Side-chain swaps in a nanobody designed against an acylphosphatase

A methionine at the end of a helix, just ahead of a glycine-proline-proline loop, marks the site addressed on this target, an acylphosphatase from a Thermoanaerobaculia bacterium. All structures and binding outcomes here are computed, and none has been checked by experiment.

Target sequence: MKTMSYRVTGRVQGVGFRAYVVRLARECGVVGWVRNDPDGTLAAEATGTDAALLSFAAGLRMGPPGAWVETLDAFVLNEVARSPRTDFAVED

Starting nanobody: EVQLVESGGGLVQAGGSLRLSCVASGITLSNRMTAWYRQPPGNERDWVATILRGRTAYADSVKGRFTVSRDNAKNTLYLQMNSLEPEDTATYYCWDFRAQIWGQGTLVTVSS

Predicted complex (target, then binder):
Amino acid sequence: MKTMSYRVTGRVQGVGFRAYVVRLARECGVVGWVRNDPDGTLAAEATGTDAALLSFAAGLRMGPPGAWVETLDAFVLNEVARSPRTDFAVED
Amino acid sequence: EVQLVESGGGLVQAGGSLRLSCVASGITLSNRMTAWYRQPPGNERDWVATILRGRTAYADSVKGRFTVSRDNAKNTLYLQMNSLEPEDTATYYCWDFRAQIWGQGTLVTVSS
């Protein structure tokens, strides 16, 4: 498993994106968090298998209705033997 | 058991068109998030397009040229590829977000 860091730019705040990401994470089988940042972007971390993270990234590129995703930046933070979390939550 | 079977690839000249199919069994594709990916020779798999119900999203490199669609009666995902370029040469895969499995893929070769 690995932990990925994400930053999403575009029209991504005030459009229900954080709630969408929580549902997406549950569908994909990843744990972690999502938050809005003061610069207008959305930040997330997710831990899961490579297959689950592939689905999670594709879902971030889609976004919820009303959102417009300009860029998705993704970086590997670390590789882990087990998840450090048991849920996926909004972090403010 | 869940299977995704891609077909419709082949050799085409630049500027041409192809329509790829992905037939699903063991799952019903309606109301599921599904996607097309491609793997150029010697490279990693790249996201191409995602569909969820009536909403679609595309990689910048294919916007305006590729259209993803689904036929629920045939349980089949499609990728219509127009204005093909040599850089579109790849093995194309469909992907279901929940099942998280790959098929064998279908090879598209675009000659200049």
């Amino acid at each position: 498993m690995k932990t990925m860091s994400y930053r999403v730019t575009g029209r991504v705040q005030g459009v229900g994106f954080r709630a969408y990401v929580v549902r997406l994470a549950r569908e994909c089988g990843v744990v972690g968090w999502v938050r809005n940042d003061p610069d207008g972007t959305l930040a997330a971390e997710a831990t899961g298998t490579d297959a689950a993270l592939l689905s999670f990234a594709a879902g971030l590129r889609m976004g919820p209705p009303g959102a417009w995703v300009e860029t998705l930046d993704a970086f590997v933070l670390n590789e882990v033997a087990r998840s450090p979390r048991t849920d996926f939550a909004v972090e403010d | 058991e869940v299977q995704l079977v891609e077909s419709g690839g082949g050799l085409v000249q630049a500027g041409g068109s192809l329509r790829l199919s992905c037939v699903a069994s063991g799952i019903t594709l309606s109301n599921r998030m599904t996607a097309w990916y491609r793997q150029p020779p010697g490279n990693e798999r790249d996201w191409v397009a995602t569909i969820l119900r009536g909403r679609t999203a595309y990689a910048d490199s294919v916007k305006g040229r590729f259209t993803v669609s689904r036929d629920n009666a045939k349980n089949t995902l499609y990728l219509q590829m127009n204005s093909l370029e040599p850089e579109d040469t790849a093995t194309y895969y469909c992907w279901d977000f929940r099942a998280q499995i790959w098929g064998q893929g279908t090879l598209v070769t675009v000659s200049s």

Numbering runs sequentially along each chain and follows no antibody scheme. In the starting model, that methionine, target M62, lies against T50, R55 and A57 of the binder's CDR2. CDR3 covers helical target residues between A51 and A58 and reaches E27 and C28 on another helix. From the binder's framework, Y37 and W102 meet target L54, and W47 meets target R61, while M33 of CDR1 rests on target L24. Each candidate is built from and compared with the parent, the best design so far.

1. The first candidate carries L52→F/A57→V/Q100→P. In the parent, L52 grazes target M62 and A57 rests on it, while Q100 hydrogen-bonds to the backbone of target C28 and lies against target A51 and A52. The model says these swaps weaken the interface. F52 and V57 behave much like their predecessors, but P100 makes no lasting contact. Binder M33 also loses target L24, and binder R55 loses target P64. Proline cannot donate a hydrogen bond, which may explain part of the decline.

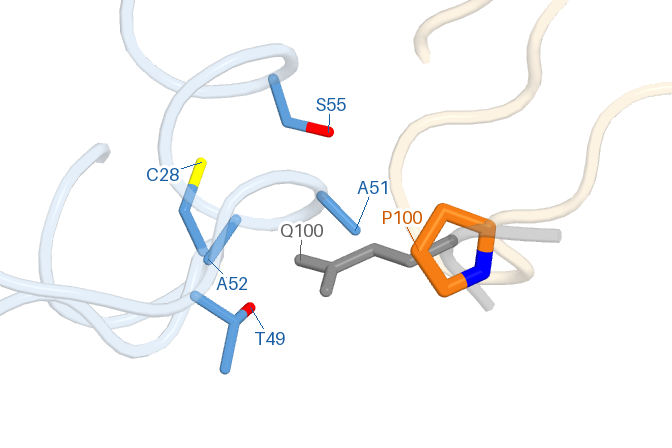
Q100→P is shown with the old side chain in gray, the new one in orange, and target C28, A51 and A52 in blue. These views use one predicted model apiece and draw its polar contacts as dashes; the text counts only contacts that most of the models share.

2. R55→P/W95→D/Q100→L alters both CDR2 and CDR3. R55 lies along target M62, P64 and P65 and hydrogen-bonds to the backbone from M62 to P64. W95 covers target A51 and L54 and bonds to target S55, and Q100 bonds to target C28. If these swaps are introduced, the predicted verdict is severe impairment. No reliable pose emerges. Losing both the arginine's hydrogen bonds and the tryptophan's broad surface is a plausible cause.

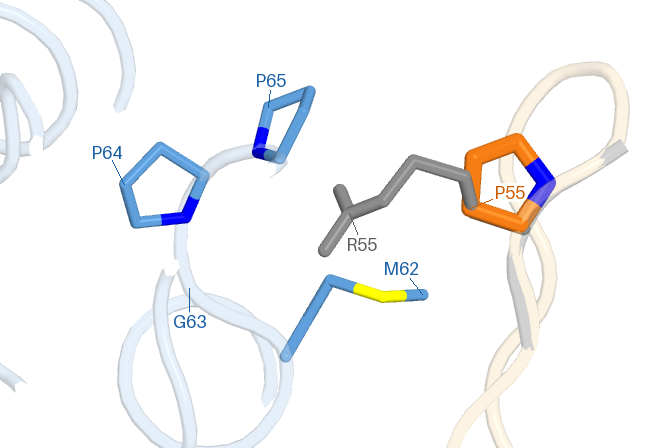
R55→P is overlaid on the parent's pose beside target M62, G63, P64 and P65.

3. What is modeled next is R55→K/F97→Y/Q100→V. R55 holds the target loop and Q100 the target's C28 backbone, while F97 sits against target S55 and A58 and bonds to that serine through its own backbone. The set appears to impair predicted binding greatly, and the binder cannot be placed with confidence. Lysine keeps arginine's charge but lacks its flat, multi-donor guanidinium group, though the other swaps could equally be responsible.

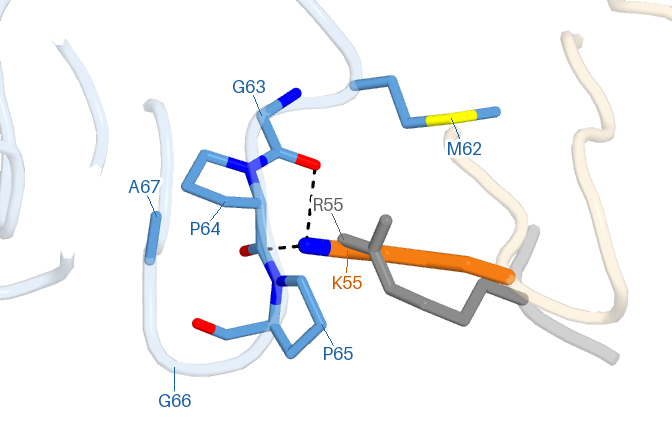
R55→K is shown with the target stretch from M62 to A67.

4. In T56→V/W95→L/R98→W, the outgoing T56 only brushes target M62, W95 spans target A51, L54 and S55, and R98 forms a salt bridge with target E27. The complex is predicted to be much looser than the parent's. V56 stays marginal, L95 merely skims target S55, and W98 leans on E27 without pairing with its charge. Binder R55 and Q100 also lose packing against target P64 and A51, respectively. Leucine probably underfills the space left by the indole ring.

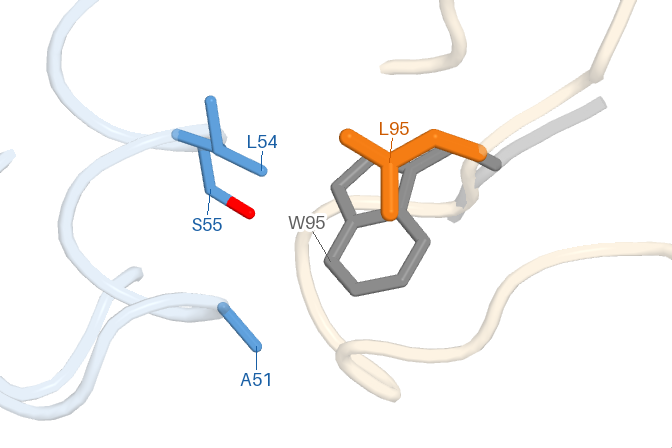
W95→L is shown facing target A51, L54 and S55.

5. A57→L/F97→H/Q100→W replaces the alanine on target M62, the phenylalanine on target S55 and A58, and the glutamine bonded to target C28. The model says the interface weakens sharply, and it offers no dependable arrangement of the chains. Crowding at binder positions 57 and 100 is possible, as is a cost from the more polar ring at 97.

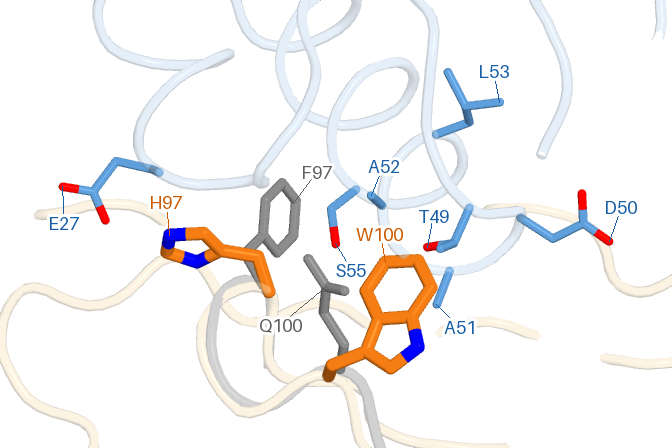
Q100→W and F97→H are overlaid on the parent's pose near target E27, A51, A52 and S55.

6. W95→F/F97→Y/Q100→L is confined to CDR3, where the old residues line the target helix from A51 to A58 and reach target C28. With these swaps, the computed verdict is a large loss of binding, and the pose is uncertain. Phenylalanine and leucine cannot make the side-chain hydrogen bonds of W95 and Q100, so nonpolar bulk alone may be insufficient here.

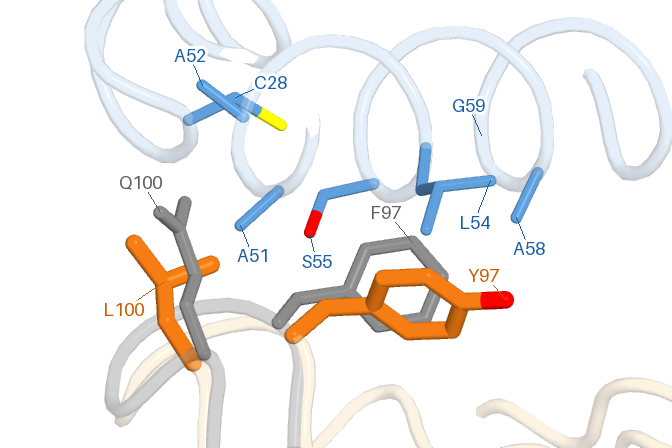
F97→Y and Q100→L are shown with target C28, A51, A52, S55 and A58.

7. The modeled change is I51→R/R55→Y/F97→Y. I51 has only glancing contact with target M62, whereas R55 bonds to the target loop and F97 rests on target S55 and A58. Predicted binding appears to suffer badly, with no credible pose to inspect. Tyrosine is unlikely to reproduce arginine's backbone bonds, and a charge at binder position 51, which usually faces inward in nanobodies, may disturb CDR2.

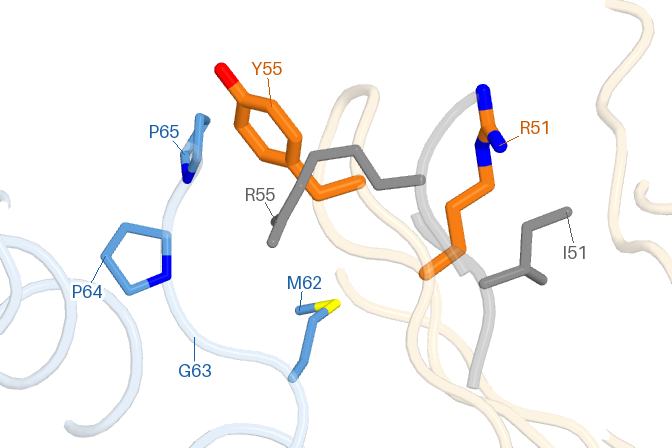
R55→Y and I51→R are shown beside target M62 through P65.

8. T50→N/L52→K/A57→P changes the surroundings of target M62, which T50 and A57 press against and L52 touches lightly. The modeled complex is likely far looser than the parent's. Its geometry is unresolved. A polar amide may suit the methionine poorly, or proline may distort the binder's backbone, but the effects cannot be separated.

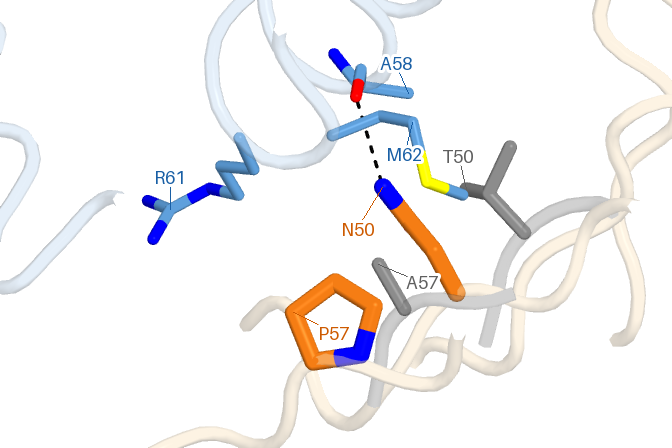
T50→N and A57→P are shown with target A58, R61 and M62.

9. F97→V/R98→K/Q100→K replaces the ring on target S55 and A58, the salt bridge to target E27, and the amide bonded to target C28. The model says the interface strengthens, and this candidate becomes the parent. V97 keeps the backbone bond and packing at target S55 but gives up A58, and K98 only grazes E27. K100 retains the C28 bond and the contacts with target A51 and A52, and now also lies against C28. Binder M33 shifts from target L24 to G59. Lysine's long stem and a smaller residue at 97 may seat CDR3 better, although no swap is tested alone.

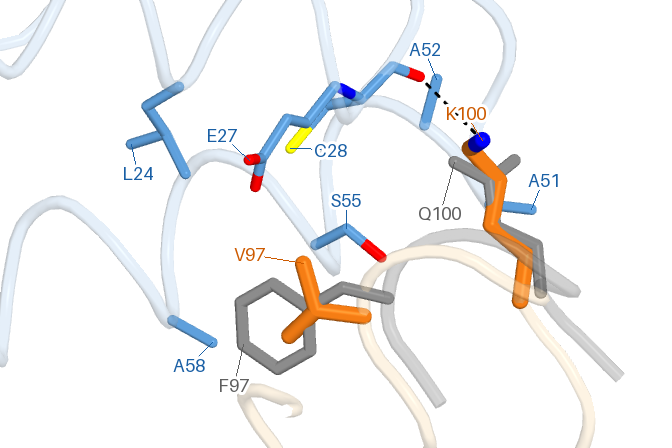
Q100→K and F97→V are shown among target E27, C28, A51, A52, S55 and A58.

10. In L52→V/T56→K/K100→R, the old L52 and T56 sit at the fringe of target M62, and K100 fits against target C28, A51 and A52. If the swaps are made, the expected verdict is impairment. V52 gains firmer contact with M62, and K56 remains peripheral. R100 preserves the backbone bond and alanine contacts but no longer nestles against C28, suggesting that its wider tip fits less well than lysine's.

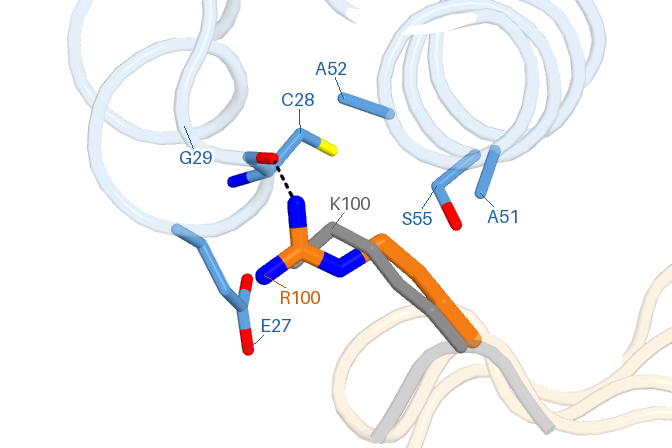
K100→R is shown with target E27, C28, A51 and A52.

11. This case models T50→I/R55→D/T56→L. T50 abuts target M62, T56 brushes it, and R55 bonds along the adjoining loop. The combination appears to reduce predicted binding steeply, and no trustworthy pose results. Aspartate is short and negative, so it would be a poor partner for the backbone carbonyls that arginine probably engages.

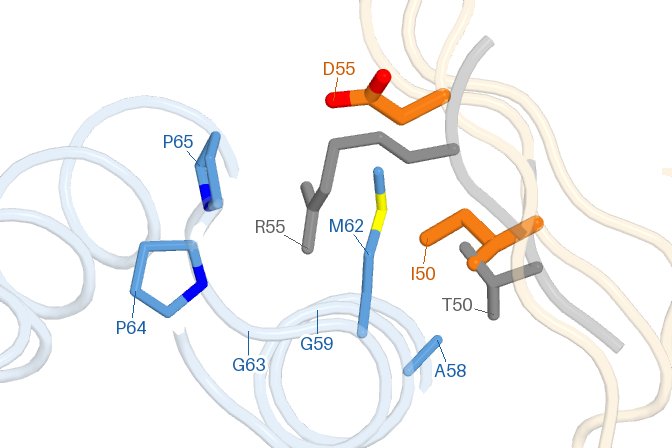
R55→D and T50→I are shown with target A58, G59 and M62 through P65.

12. R55→I/A57→F/V97→T exchanges the arginine on the target loop, the alanine on target M62 and the valine on target S55. The resulting complex is expected to be much looser, and the model settles on no clear placement. Isoleucine has no side-chain donor for the loop, and phenylalanine may be too large for the alanine's space.

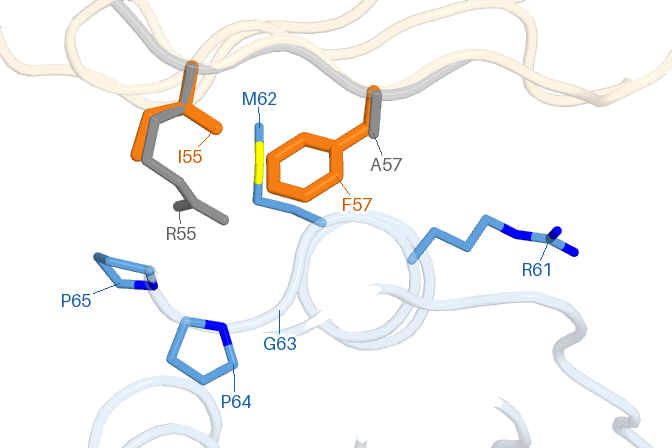
R55→I and A57→F are overlaid on the parent's pose beside target R61 through P65.

13. I51→L/L52→V/R55→Y changes residues that skim target M62, together with the arginine that follows the target chain to P65. The model says the interface is greatly weakened and leaves the pose undetermined. R55→Y also occurs in candidate 7, with different companions and the same result, which casts suspicion on it without isolating it.

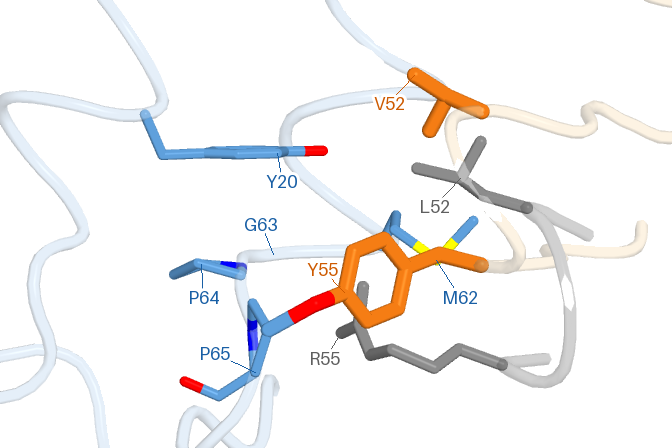
R55→Y and L52→V are shown with target Y20 and M62 through P65.

14. S30→R/L52→K/G54→D acts at the rim, where binder S30 in CDR1 and G54 in CDR2 have no persistent target contact and L52 grazes target M62. With these swaps, the predicted verdict is improvement, and the candidate becomes the parent. R30 and D54 remain unengaged, and K52 lightly touches target E27 and M62. The unchanged binder T50 gains a hydrogen bond to the backbone of target A58. The direct contacts explain little, though a subtle repositioning of CDR2 or attraction between K52 and E27 may contribute.

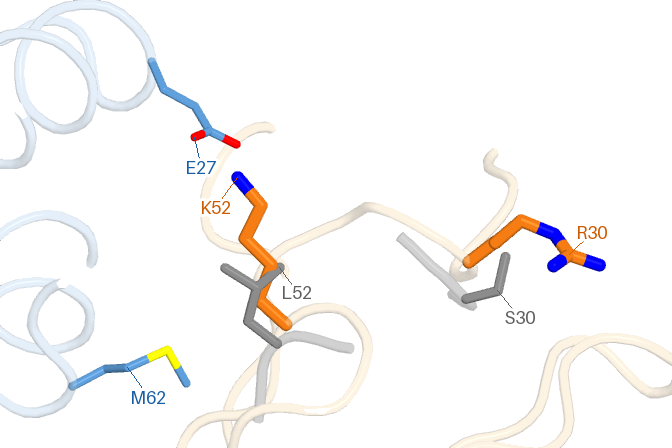
L52→K and S30→R are shown with target E27 and M62.

15. What is modeled here is T50→I/R55→F/D96→R. T50 now links target A58 and M62, R55 bonds to the backbone of target G63 and P64, and D96 scarcely meets target S55. The swaps appear to damage predicted binding severely, and no convincing complex forms. Neither isoleucine nor phenylalanine can supply the hydrogen bonds it displaces, and the charge reversal may also unsettle CDR3.

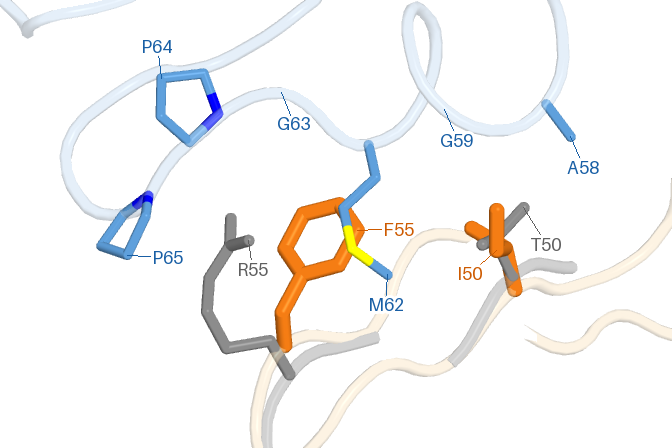
R55→F and T50→I are overlaid on the parent's pose near target A58 and M62 through P65.

16. T50→L/I51→V/K52→S replaces the threonine on target A58 and M62, along with I51 and K52, which brush M62 and, in the lysine's case, target E27. The modeled complex is likely far looser than the parent's. L50 contacts A58 and M62 without a hydrogen bond, V51 stays marginal, and S52 settles against M62. Binder K98, which rests on E27 in the parent, loses that contact. The added packing apparently fails to offset these losses.

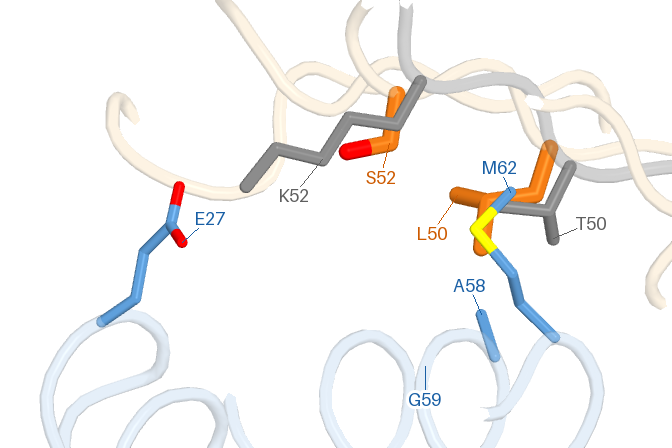
T50→L and K52→S are shown with target E27, A58, G59 and M62.

17. In K52→S/D96→S/V97→N, the outgoing K52 skims target E27 and M62, D96 skims target S55, and V97 holds that serine by packing and a backbone bond. The model says the interface weakens greatly. N97 loses the bond and only brushes target E27, C28 and S55. Binder M33 and W95 gain packing against the serine, but T50 loses its bond to target A58, K98 slips from E27, and K100 no longer lies against C28. Such scattered changes suggest that the binder's seating has shifted.

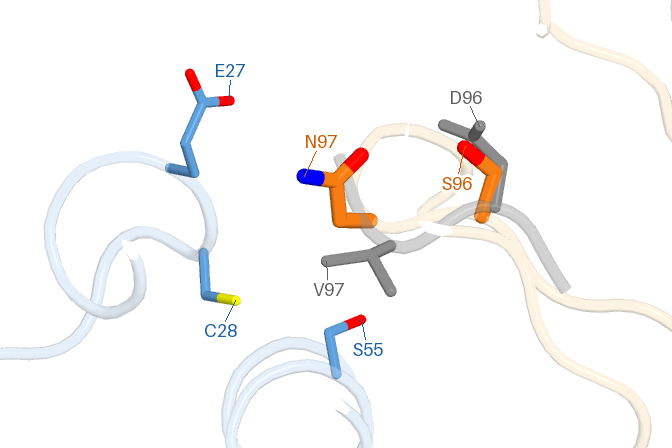
V97→N and D96→S are shown with target E27, C28 and S55.

The best design overall is candidate 14, which carries S30→R/L52→K/G54→D on top of F97→V/R98→K/Q100→K. Its interface is modeled with confidence, and its predicted binding is far better than that of the start.

Final sequence: EVQLVESGGGLVQAGGSLRLSCVASGITLRNRMTAWYRQPPGNERDWVATIKRDRTAYADSVKGRFTVSRDNAKNTLYLQMNSLEPEDTATYYCWDVKAKIWGQGTLVTVSS

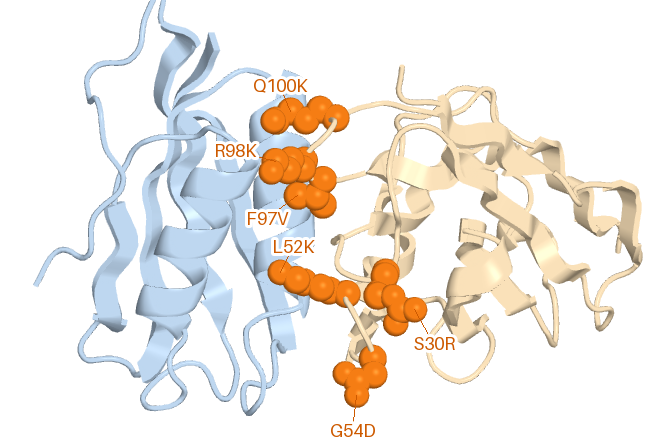
The final complex is shown with the target in pale blue, the binder in pale orange, and the side chains that differ from the start as orange spheres.

The predictions favor binder side chains that combine packing with hydrogen bonds, often to the target's backbone. In CDR2, that means arginine at 55 for the target loop from G63 to P65, threonine at 50 for target A58 and M62, and a small alanine at 57 beside M62. In CDR3, it means tryptophan at 95 over target A51, L54 and S55, a compact nonpolar valine at 97 with its backbone bonded to target S55, and lysine at 100 against target C28, A51 and A52. Lysine at 98 can meet target E27 without a salt bridge. Binder M33, Y37, W47 and W102 complete the interface but are never varied.

The predictions argue against replacing binder T50, R55 or W95, even conservatively, and against larger residues at 57, polar ones at 97 or nonpolar ones at 100. Charged residues are accommodated at rim positions 30, 52 and 54. Because every candidate combines several swaps, each of these preferences is an inference from recurring patterns.